# Design review: a minibinder against a bacterial GCN5-related N-acetyltransferase

Target, a bacterial GCN5-related N-acetyltransferase: MRYIRLAKTEDTESIVNLYQSLIGTPGCAWSIEYPTIAEVQNDIKNSSLYCMCDDNDNIIAAAAAGSDNELEHLFWNSLMKNPCELARVGVKQSMQNQGLGYVIVDHVIKDVKKRGFDGIRMLVSKSNPSALALYEKLKFHRCGETRMYNIDWFCYEMVL

Starting binder: SNYYILIVRGRHAALRIEVPKEKLEKDLEKVLEEVSEILEENGMNAERYEEYVRKKLEEFLKQ

Predicted complex (target, then binder):
Amino acid sequence: MRYIRLAKTEDTESIVNLYQSLIGTPGCAWSIEYPTIAEVQNDIKNSSLYCMCDDNDNIIAAAAAGSDNELEHLFWNSLMKNPCELARVGVKQSMQNQGLGYVIVDHVIKDVKKRGFDGIRMLVSKSNPSALALYEKLKFHRCGETRMYNIDWFCYEMVL
Amino acid sequence: SNYYILIVRGRHAALRIEVPKEKLEKDLEKVLEEVSEILEENGMNAERYEEYVRKKLEEFLKQ
Repeated sequence: MRYIRLAKTEDTESIVNLYQSLIGTPGCAWSIEYPTIAEVQNDIKNSSLYCMCDDNDNIIAAAAAGSDNELEHLFWNSLMKNPCELARVGVKQSMQNQGLGYVIVDHVIKDVKKRGFDGIRMLVSKSNPSALALYEKLKFHRCGETRMYNIDWFCYEMVL
Repeated sequence: SNYYILIVRGRHAALRIEVPKEKLEKDLEKVLEEVSEILEENGMNAERYEEYVRKKLEEFLKQ
């Protein structure tokens, strides 16, 4: 049975390998420079990294959601007092297109609401149509655009 | 090469900035200002990264 939990220090190498395995796949904007062990370690330290495990405890998906102020200077339609930022959502390539991205992000949405966040903000690359479709299916609302990190993004938000 | 590579890590991606070695050797404060301008042009809040960038530039000079 598949399950979702917060990642632990022991999961670090597995999650880095998952993220790095997605470099070069269609629509993925990641590179050898990001995400790395630095992001995974920080996410685990802050209890902000979720992972999905299979029946053998292999990590098959991950998502990061936590407090940050990086996007506060951007225009957002909804007022939020305590938003979290969703980032680094990845599903093992061989298991994509099976609804696993929906399952892990739906879990994250419910959990961050329980943890007291009143909204979610994220950036989705304009070059990643699968991610755009996923977040629209999950009822995230596209509310703007920005260019950051030399990448063109749509801005998505959800009131919790 | 003529450049150090500075990686500035945000929550959603990283930005790669090429820092000319000669310019950094001449005036760290000027390079810091120019990196800050590049960050702002890329939609990032330069103040958020100032301490990190300064530390990295100083590390480049000590190599």

Every structure and outcome described here came from prediction, and none was measured.

## The strands facing target E33 and Y149, and the loop between them

The first variant, I7E, replaced an isoleucine on the binder's first strand that rested against target E33. It underperformed the starting design in silico. No reliable bound arrangement emerged, so repulsion between the new glutamate and target E33 was only a plausible explanation.

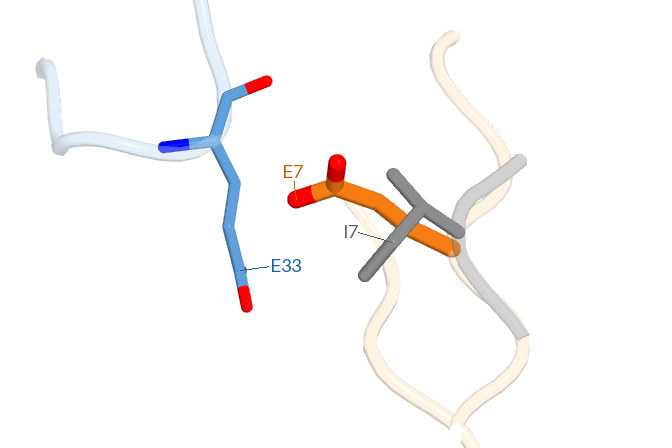
I7E near target E33, overlaid on the earlier design's pose, with the old side chain in gray, the new one in orange and the target in blue. Each close-up shows one of several predicted models, with close polar atoms joined by dashes; the text goes by what most predictions agree on, which may be fewer bonds.

R16P, on the second strand, replaced an arginine that formed a salt bridge with target E33. The variant came out about level with the starting design, which remained the current lead. Proline made no lasting target contact, and binder I7 also lost touch with E33, suggesting that these interactions contributed little.

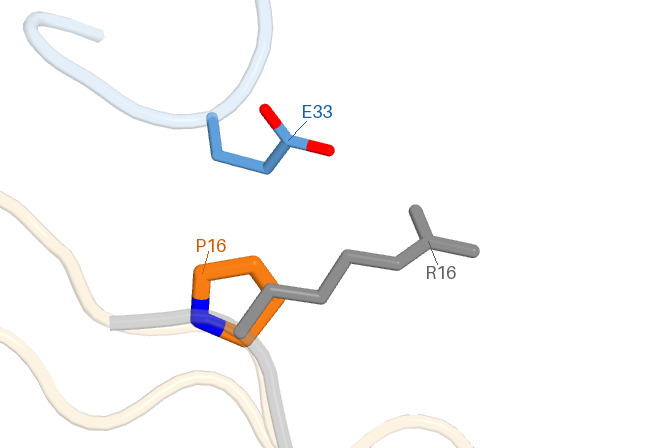
R16P beside target E33.

R11D changed a loop arginine that formed salt bridges with target D68 and E85 but lay near the positive charge of target R88. Its backbone hydrogen-bonded to target Y34, E70 and R88. Reversing the charge made no appreciable difference in silico. Aspartate kept those backbone bonds and added one to target Y149, despite sitting close to the acidic D68 and E70. The backbone may have mattered more here than the charge.

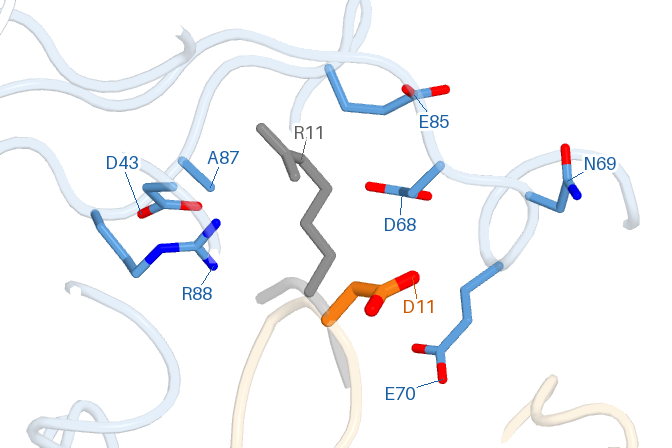
R11D among target D68, E70, E85 and R88.

L15T put a small polar residue in place of a second-strand leucine that lay against target Y149. This variant roughly matched the current lead. Threonine only grazed the ring, so full packing at this position appeared dispensable.

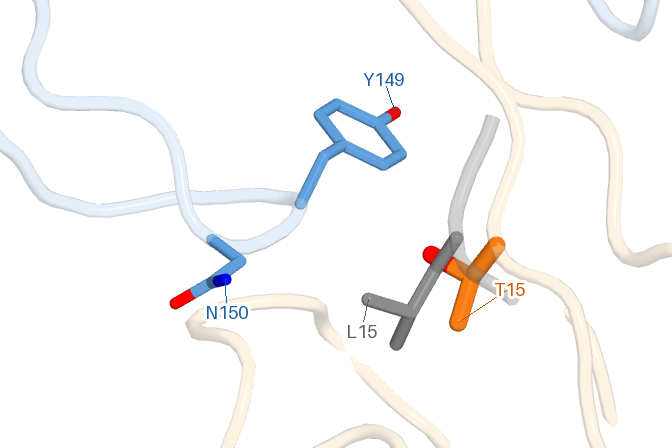
L15T with target Y149 and N150.

## The loop and the pocket around target L71 and L123

H12R+G43I altered two loop positions. Binder H12 had hydrogen-bonded to target E70 and sat in a pocket formed by L71, E85, A87 and L123, while the backbone of binder G43 bonded to target H73. The pair underperformed in silico. The new arginine made salt bridges with target D68 and E85 but lost L71 and A87, and the isoleucine lay against target Y149 without the H73 bond. Poorer pocket packing or the loss of glycine's flexibility could each have been responsible.

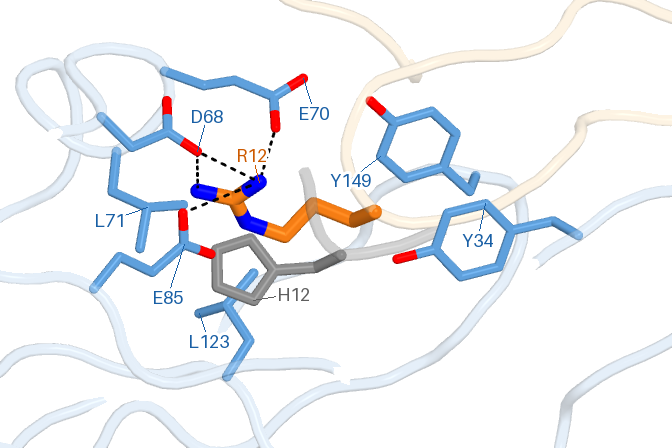
H12R amid target D68, L71, E85 and L123.

G10Y+R16K enlarged a loop glycine that lightly touched target Y34, E70 and Y149, and replaced the arginine paired with target E33. In silico, it underperformed by a wide margin. The binder could not be placed with confidence. Since position 16 had tolerated even proline, a bulky ring crowding the loop was the likelier cause, although G10Y was never tested alone.

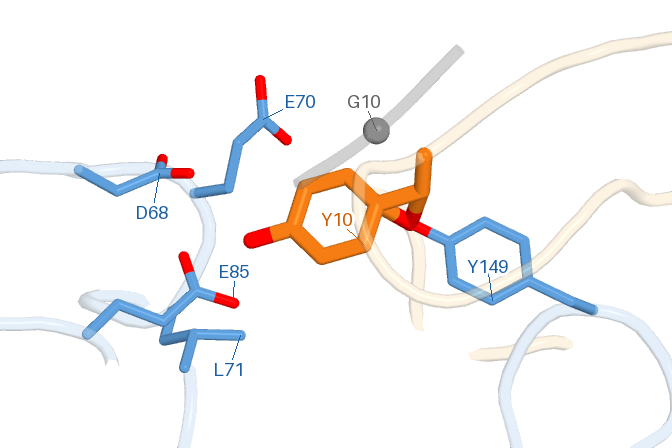
G10Y near target D68, E70, L71 and Y149.

R9L+H12L introduced leucines for binder R9, which bonded to the backbone of target E33 and paired with E39, and for the pocket histidine that bonded to target E70. The variant underperformed the current lead in silico. It gave no dependable complex, so the loss of those polar interactions remained a tentative explanation.

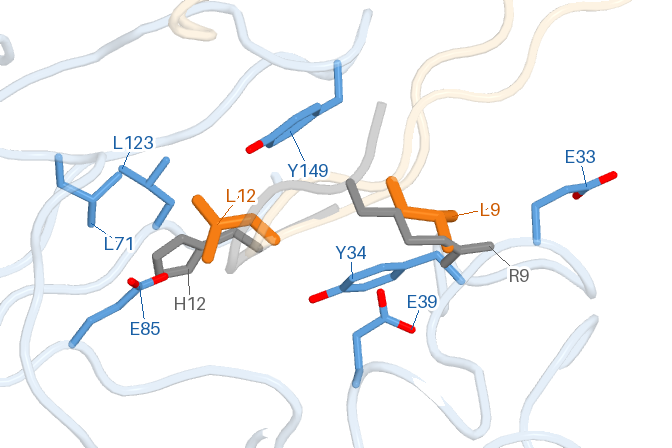
R9L and H12L with target E33, E39, L71 and L123.

R11L+H12Y replaced both the arginine lying along target D68 and E85 and the neighboring pocket histidine. This combination underperformed severely in silico. With no trustworthy pose, contacts could not explain the result. Leucine may have suited the charged surroundings poorly, or the tyrosine hydroxyl may have found no room in the pocket.

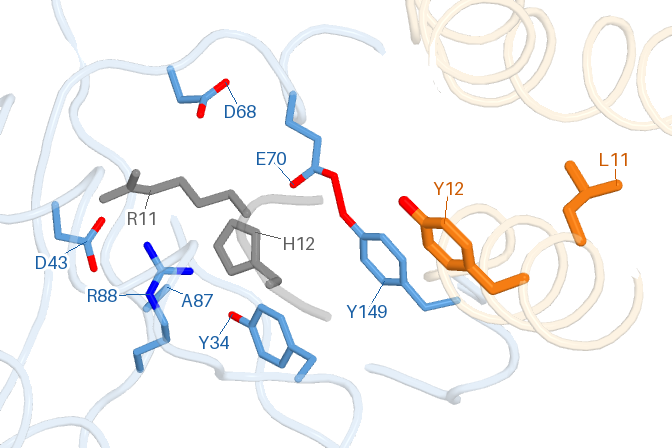
R11L and H12Y overlaid on the earlier design's pose, near target Y34, D68, E70 and R88.

L15M exchanged the leucine against target Y149 for a more flexible hydrophobic residue. The computed outcome was essentially unchanged. Methionine packed against the same tyrosine, apparently doing much the same job.

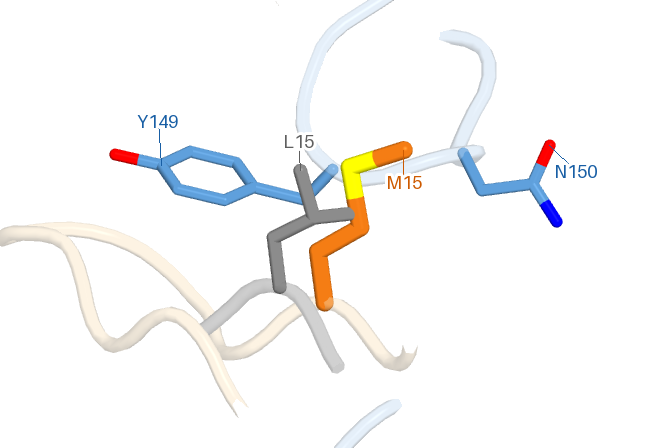
L15M next to target Y149 and N150.

R11Q+H12F placed a neutral amide where arginine had paired with target D68 and E85, and a nonpolar ring where histidine had bonded to target E70. It outperformed the starting design in silico and became the current lead. Glutamine preserved the backbone hydrogen bonds without putting a positive charge beside target R88. Phenylalanine gave up the E70 bond, but kept the histidine's packing partners and also reached target L86, M122 and W153. Fuller occupation of this largely hydrophobic pocket was a likely benefit, though neither change was isolated.

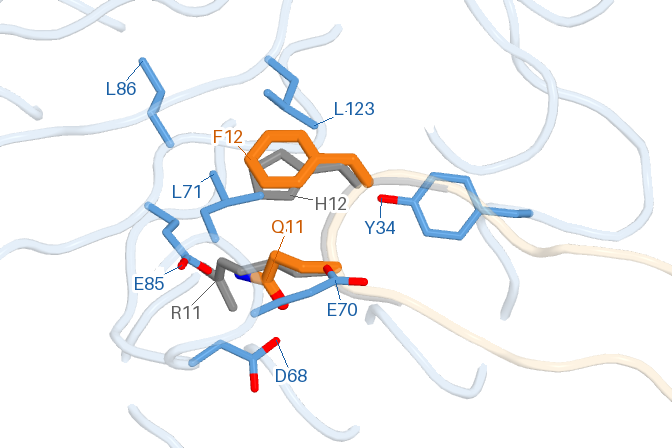
R11Q and H12F among target D68, E70, L71, L86 and L123.

A14G+L15K changed adjacent second-strand residues, an alanine that brushed target E33, Y34 and Y149 and the leucine against Y149. The variant heavily underperformed the current lead in silico. No convincing pose was found. Glycine may have loosened the strand, or lysine may have been unwelcome at a site where uncharged replacements were tolerated.

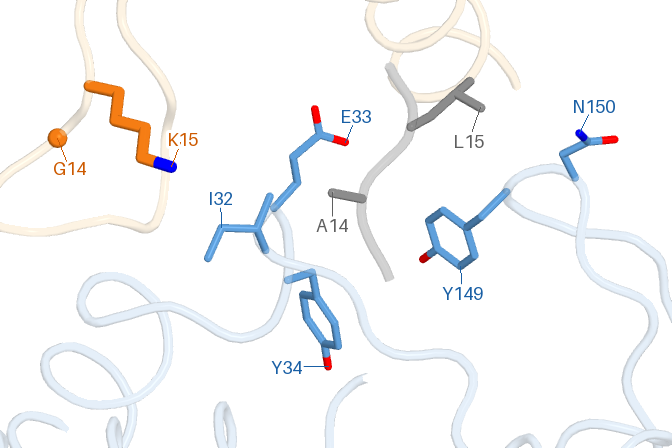
A14G and L15K overlaid on the earlier design's pose, beside target E33, Y34 and Y149.

Q11R+F12T restored arginine where glutamine lay against target D68, E70 and E85, and replaced the pocket-filling ring with threonine. Together these changes underperformed in silico. Threonine touched target L123, Y149 and W153 but no longer reached L71, L86, A87 or M122, and arginine again approached target R88. An underfilled pocket, perhaps compounded by charge repulsion, was a reasonable reading.

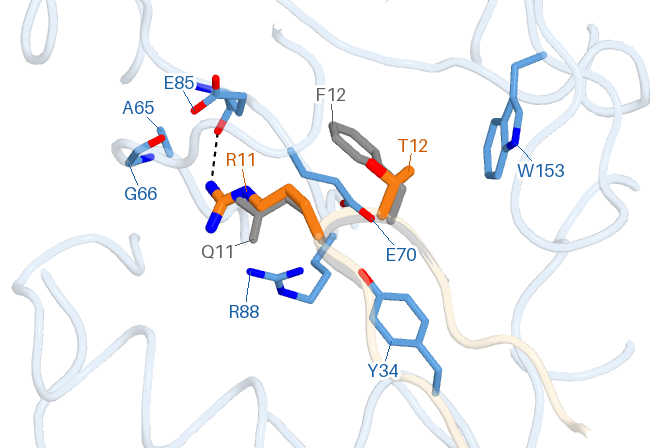
Q11R and F12T with target Y34, E70, E85, R88 and W153.

## The rim around target Y149, H73 and E39

A13G removed a loop methyl group that rested on target Y149. The change outperformed the current lead in silico and was carried forward with R11Q+H12F. Glycine itself made only glancing contact, but the bonding around it shifted. The backbones of binder G10 and F12 gained hydrogen bonds to target Y149 and E70, respectively, while binder Q11 gained one to target R88. Although binder Q11 and N42 lost their bonds to Y149, the added freedom probably let the loop settle more favorably.

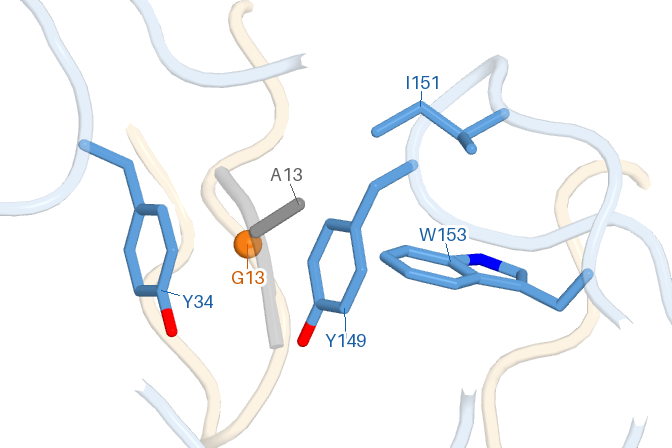
A13G near target Y34, Y149, I151 and W153.

N45L made a loop residue lying against target H73 hydrophobic. The variant ran about even with the current lead and was not retained. Leucine kept the same contact, suggesting little preference between these similarly sized side chains.

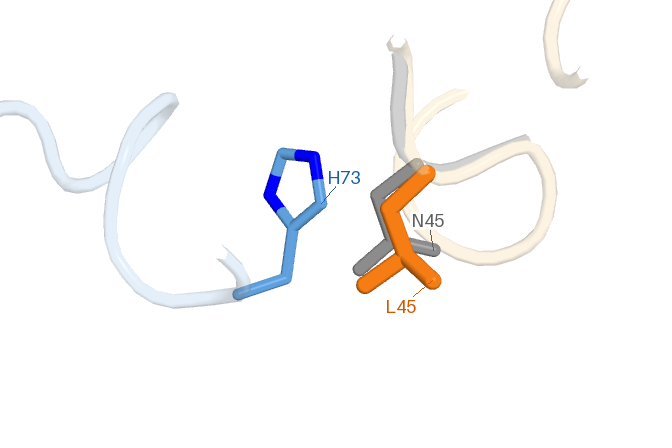
N45L beside target H73.

R9A truncated the arginine that bonded to the backbone of target E33 and formed a salt bridge with E39. Little changed in the computed outcome. Alanine only skimmed target E39 and Y149, so the arginine's interactions seemed optional. This also cast suspicion on H12L in the earlier R9L+H12L variant, without proving it responsible.

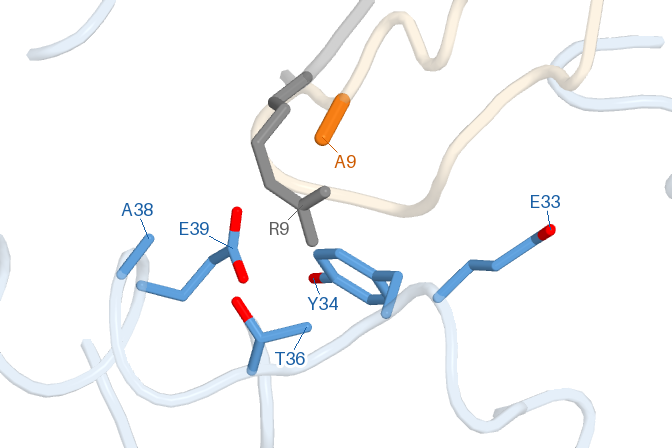
R9A with target E33, T36, A38 and E39.

Q11R+F12H returned the starting residues to the loop, now alongside binder G13. The glutamine had hydrogen-bonded to target R88, and the phenylalanine had filled the pocket as far as target M122. The reversion underperformed in silico. Histidine regained its side-chain bond to target E70 but packed only against L71, E85 and L123, while arginine again brought like charge near R88. The advantage of glutamine with phenylalanine thus held with either residue at position 13, plausibly through better pocket packing.

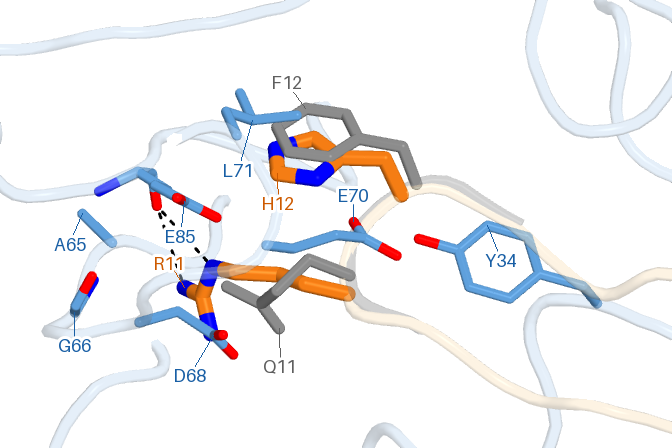
Q11R and F12H amid target D68, E70, L71 and E85.

## The binder's helices and the surface around target Y149

L15V+K26R shortened the leucine against target Y149 and replaced a first-helix lysine that had no consistent target contact. In silico the pair outperformed the current lead, and both changes were kept. Valine still lay against Y149, and the arginine stayed clear of the target. Binder N42 regained its backbone bond to target Y149 as binder G10 lost its own, and binder R9 reached target A38. Valine's preference for strands or arginine's for helices may have steadied the fold, but the contacts did not settle the cause.

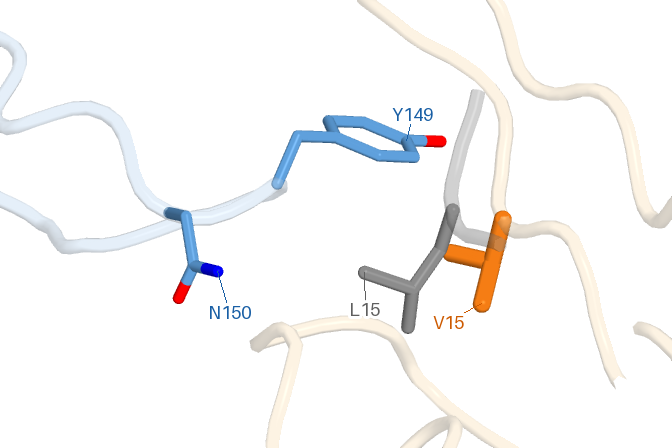
L15V alongside target Y149 and N150.

E34K reversed a charge on the binder's second helix, at a position with no persistent target contact. It performed on a par with the current lead and was left out. Lysine also stayed off the target, which probably explained the indifference.

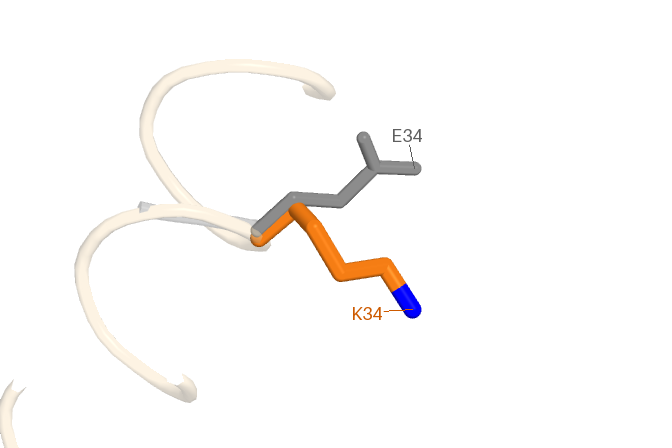
E34K on the binder, with no target residue close enough to draw.

G13F+M44L put a ring on the loop glycine that grazed target Y34 and Y149, and exchanged a methionine resting on Y149. This variant underperformed in silico. Leucine kept the methionine's contact, and phenylalanine spread across target A29, W30, Y34, Y149 and I151. However, the bonds from binder Q11 to target R88 and from binder F12 to target E70 that had appeared with A13G were lost. The added packing may have cost the loop its seating, though an effect of M44L could not be excluded.

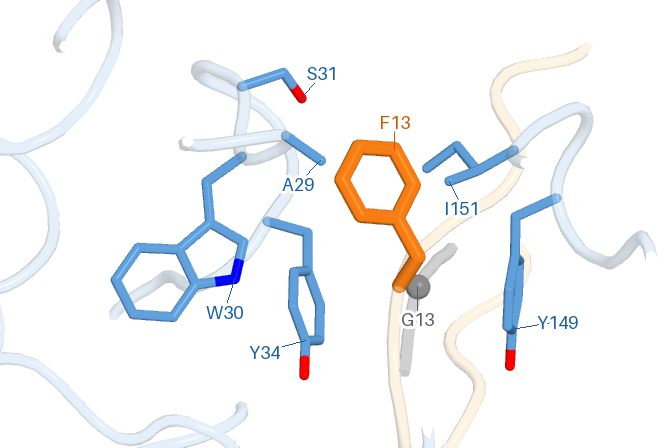
G13F among target A29, W30, Y34, Y149 and I151.

## The whole interface

The best design carried R11Q+H12F+A13G+L15V+K26R. It far outperformed the starting binder in silico, and its interface was predicted with confidence.

Final binder: SNYYILIVRGQFGAVRIEVPKEKLERDLEKVLEEVSEILEENGMNAERYEEYVRKKLEEFLKQ

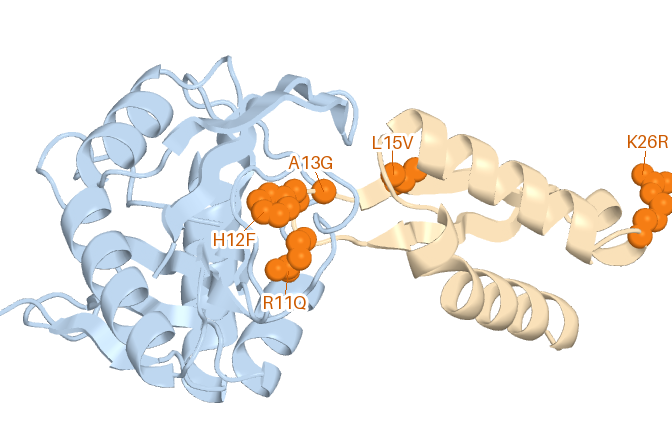
The final complex, with the target in pale blue, the binder in pale orange and side chains that differ from the start as orange spheres.

The predictions favored an interface centered on binder positions 10 to 13. At position 12 they preferred phenylalanine, reaching into the target pocket lined by L71, L86, A87, M122 and L123. Its best partner was a neutral, polar glutamine at 11, with the backbone bonded to target Y34, E70 and R88. Glycine was favored on both sides of this pair, at 10 and 13.

Around that core, the predictions favored an uncharged residue at binder position 15 against target Y149, with valine in the best design. Binder positions 42 to 45 lay along target Y149 and H73, while binder R48 and Y49 met the acidic target residues D68 and E70, although those two binder positions were never varied. The salt bridges from binder R9 and R16 each appeared expendable.

The predictions argued against an acid at binder position 7, beside target E33. On the less direct evidence of paired changes, they also disfavored bulky residues at 10, 13 or 43, glycine at 14 combined with lysine at 15, and a small, charged or hydroxyl-bearing side chain in the pocket at 12.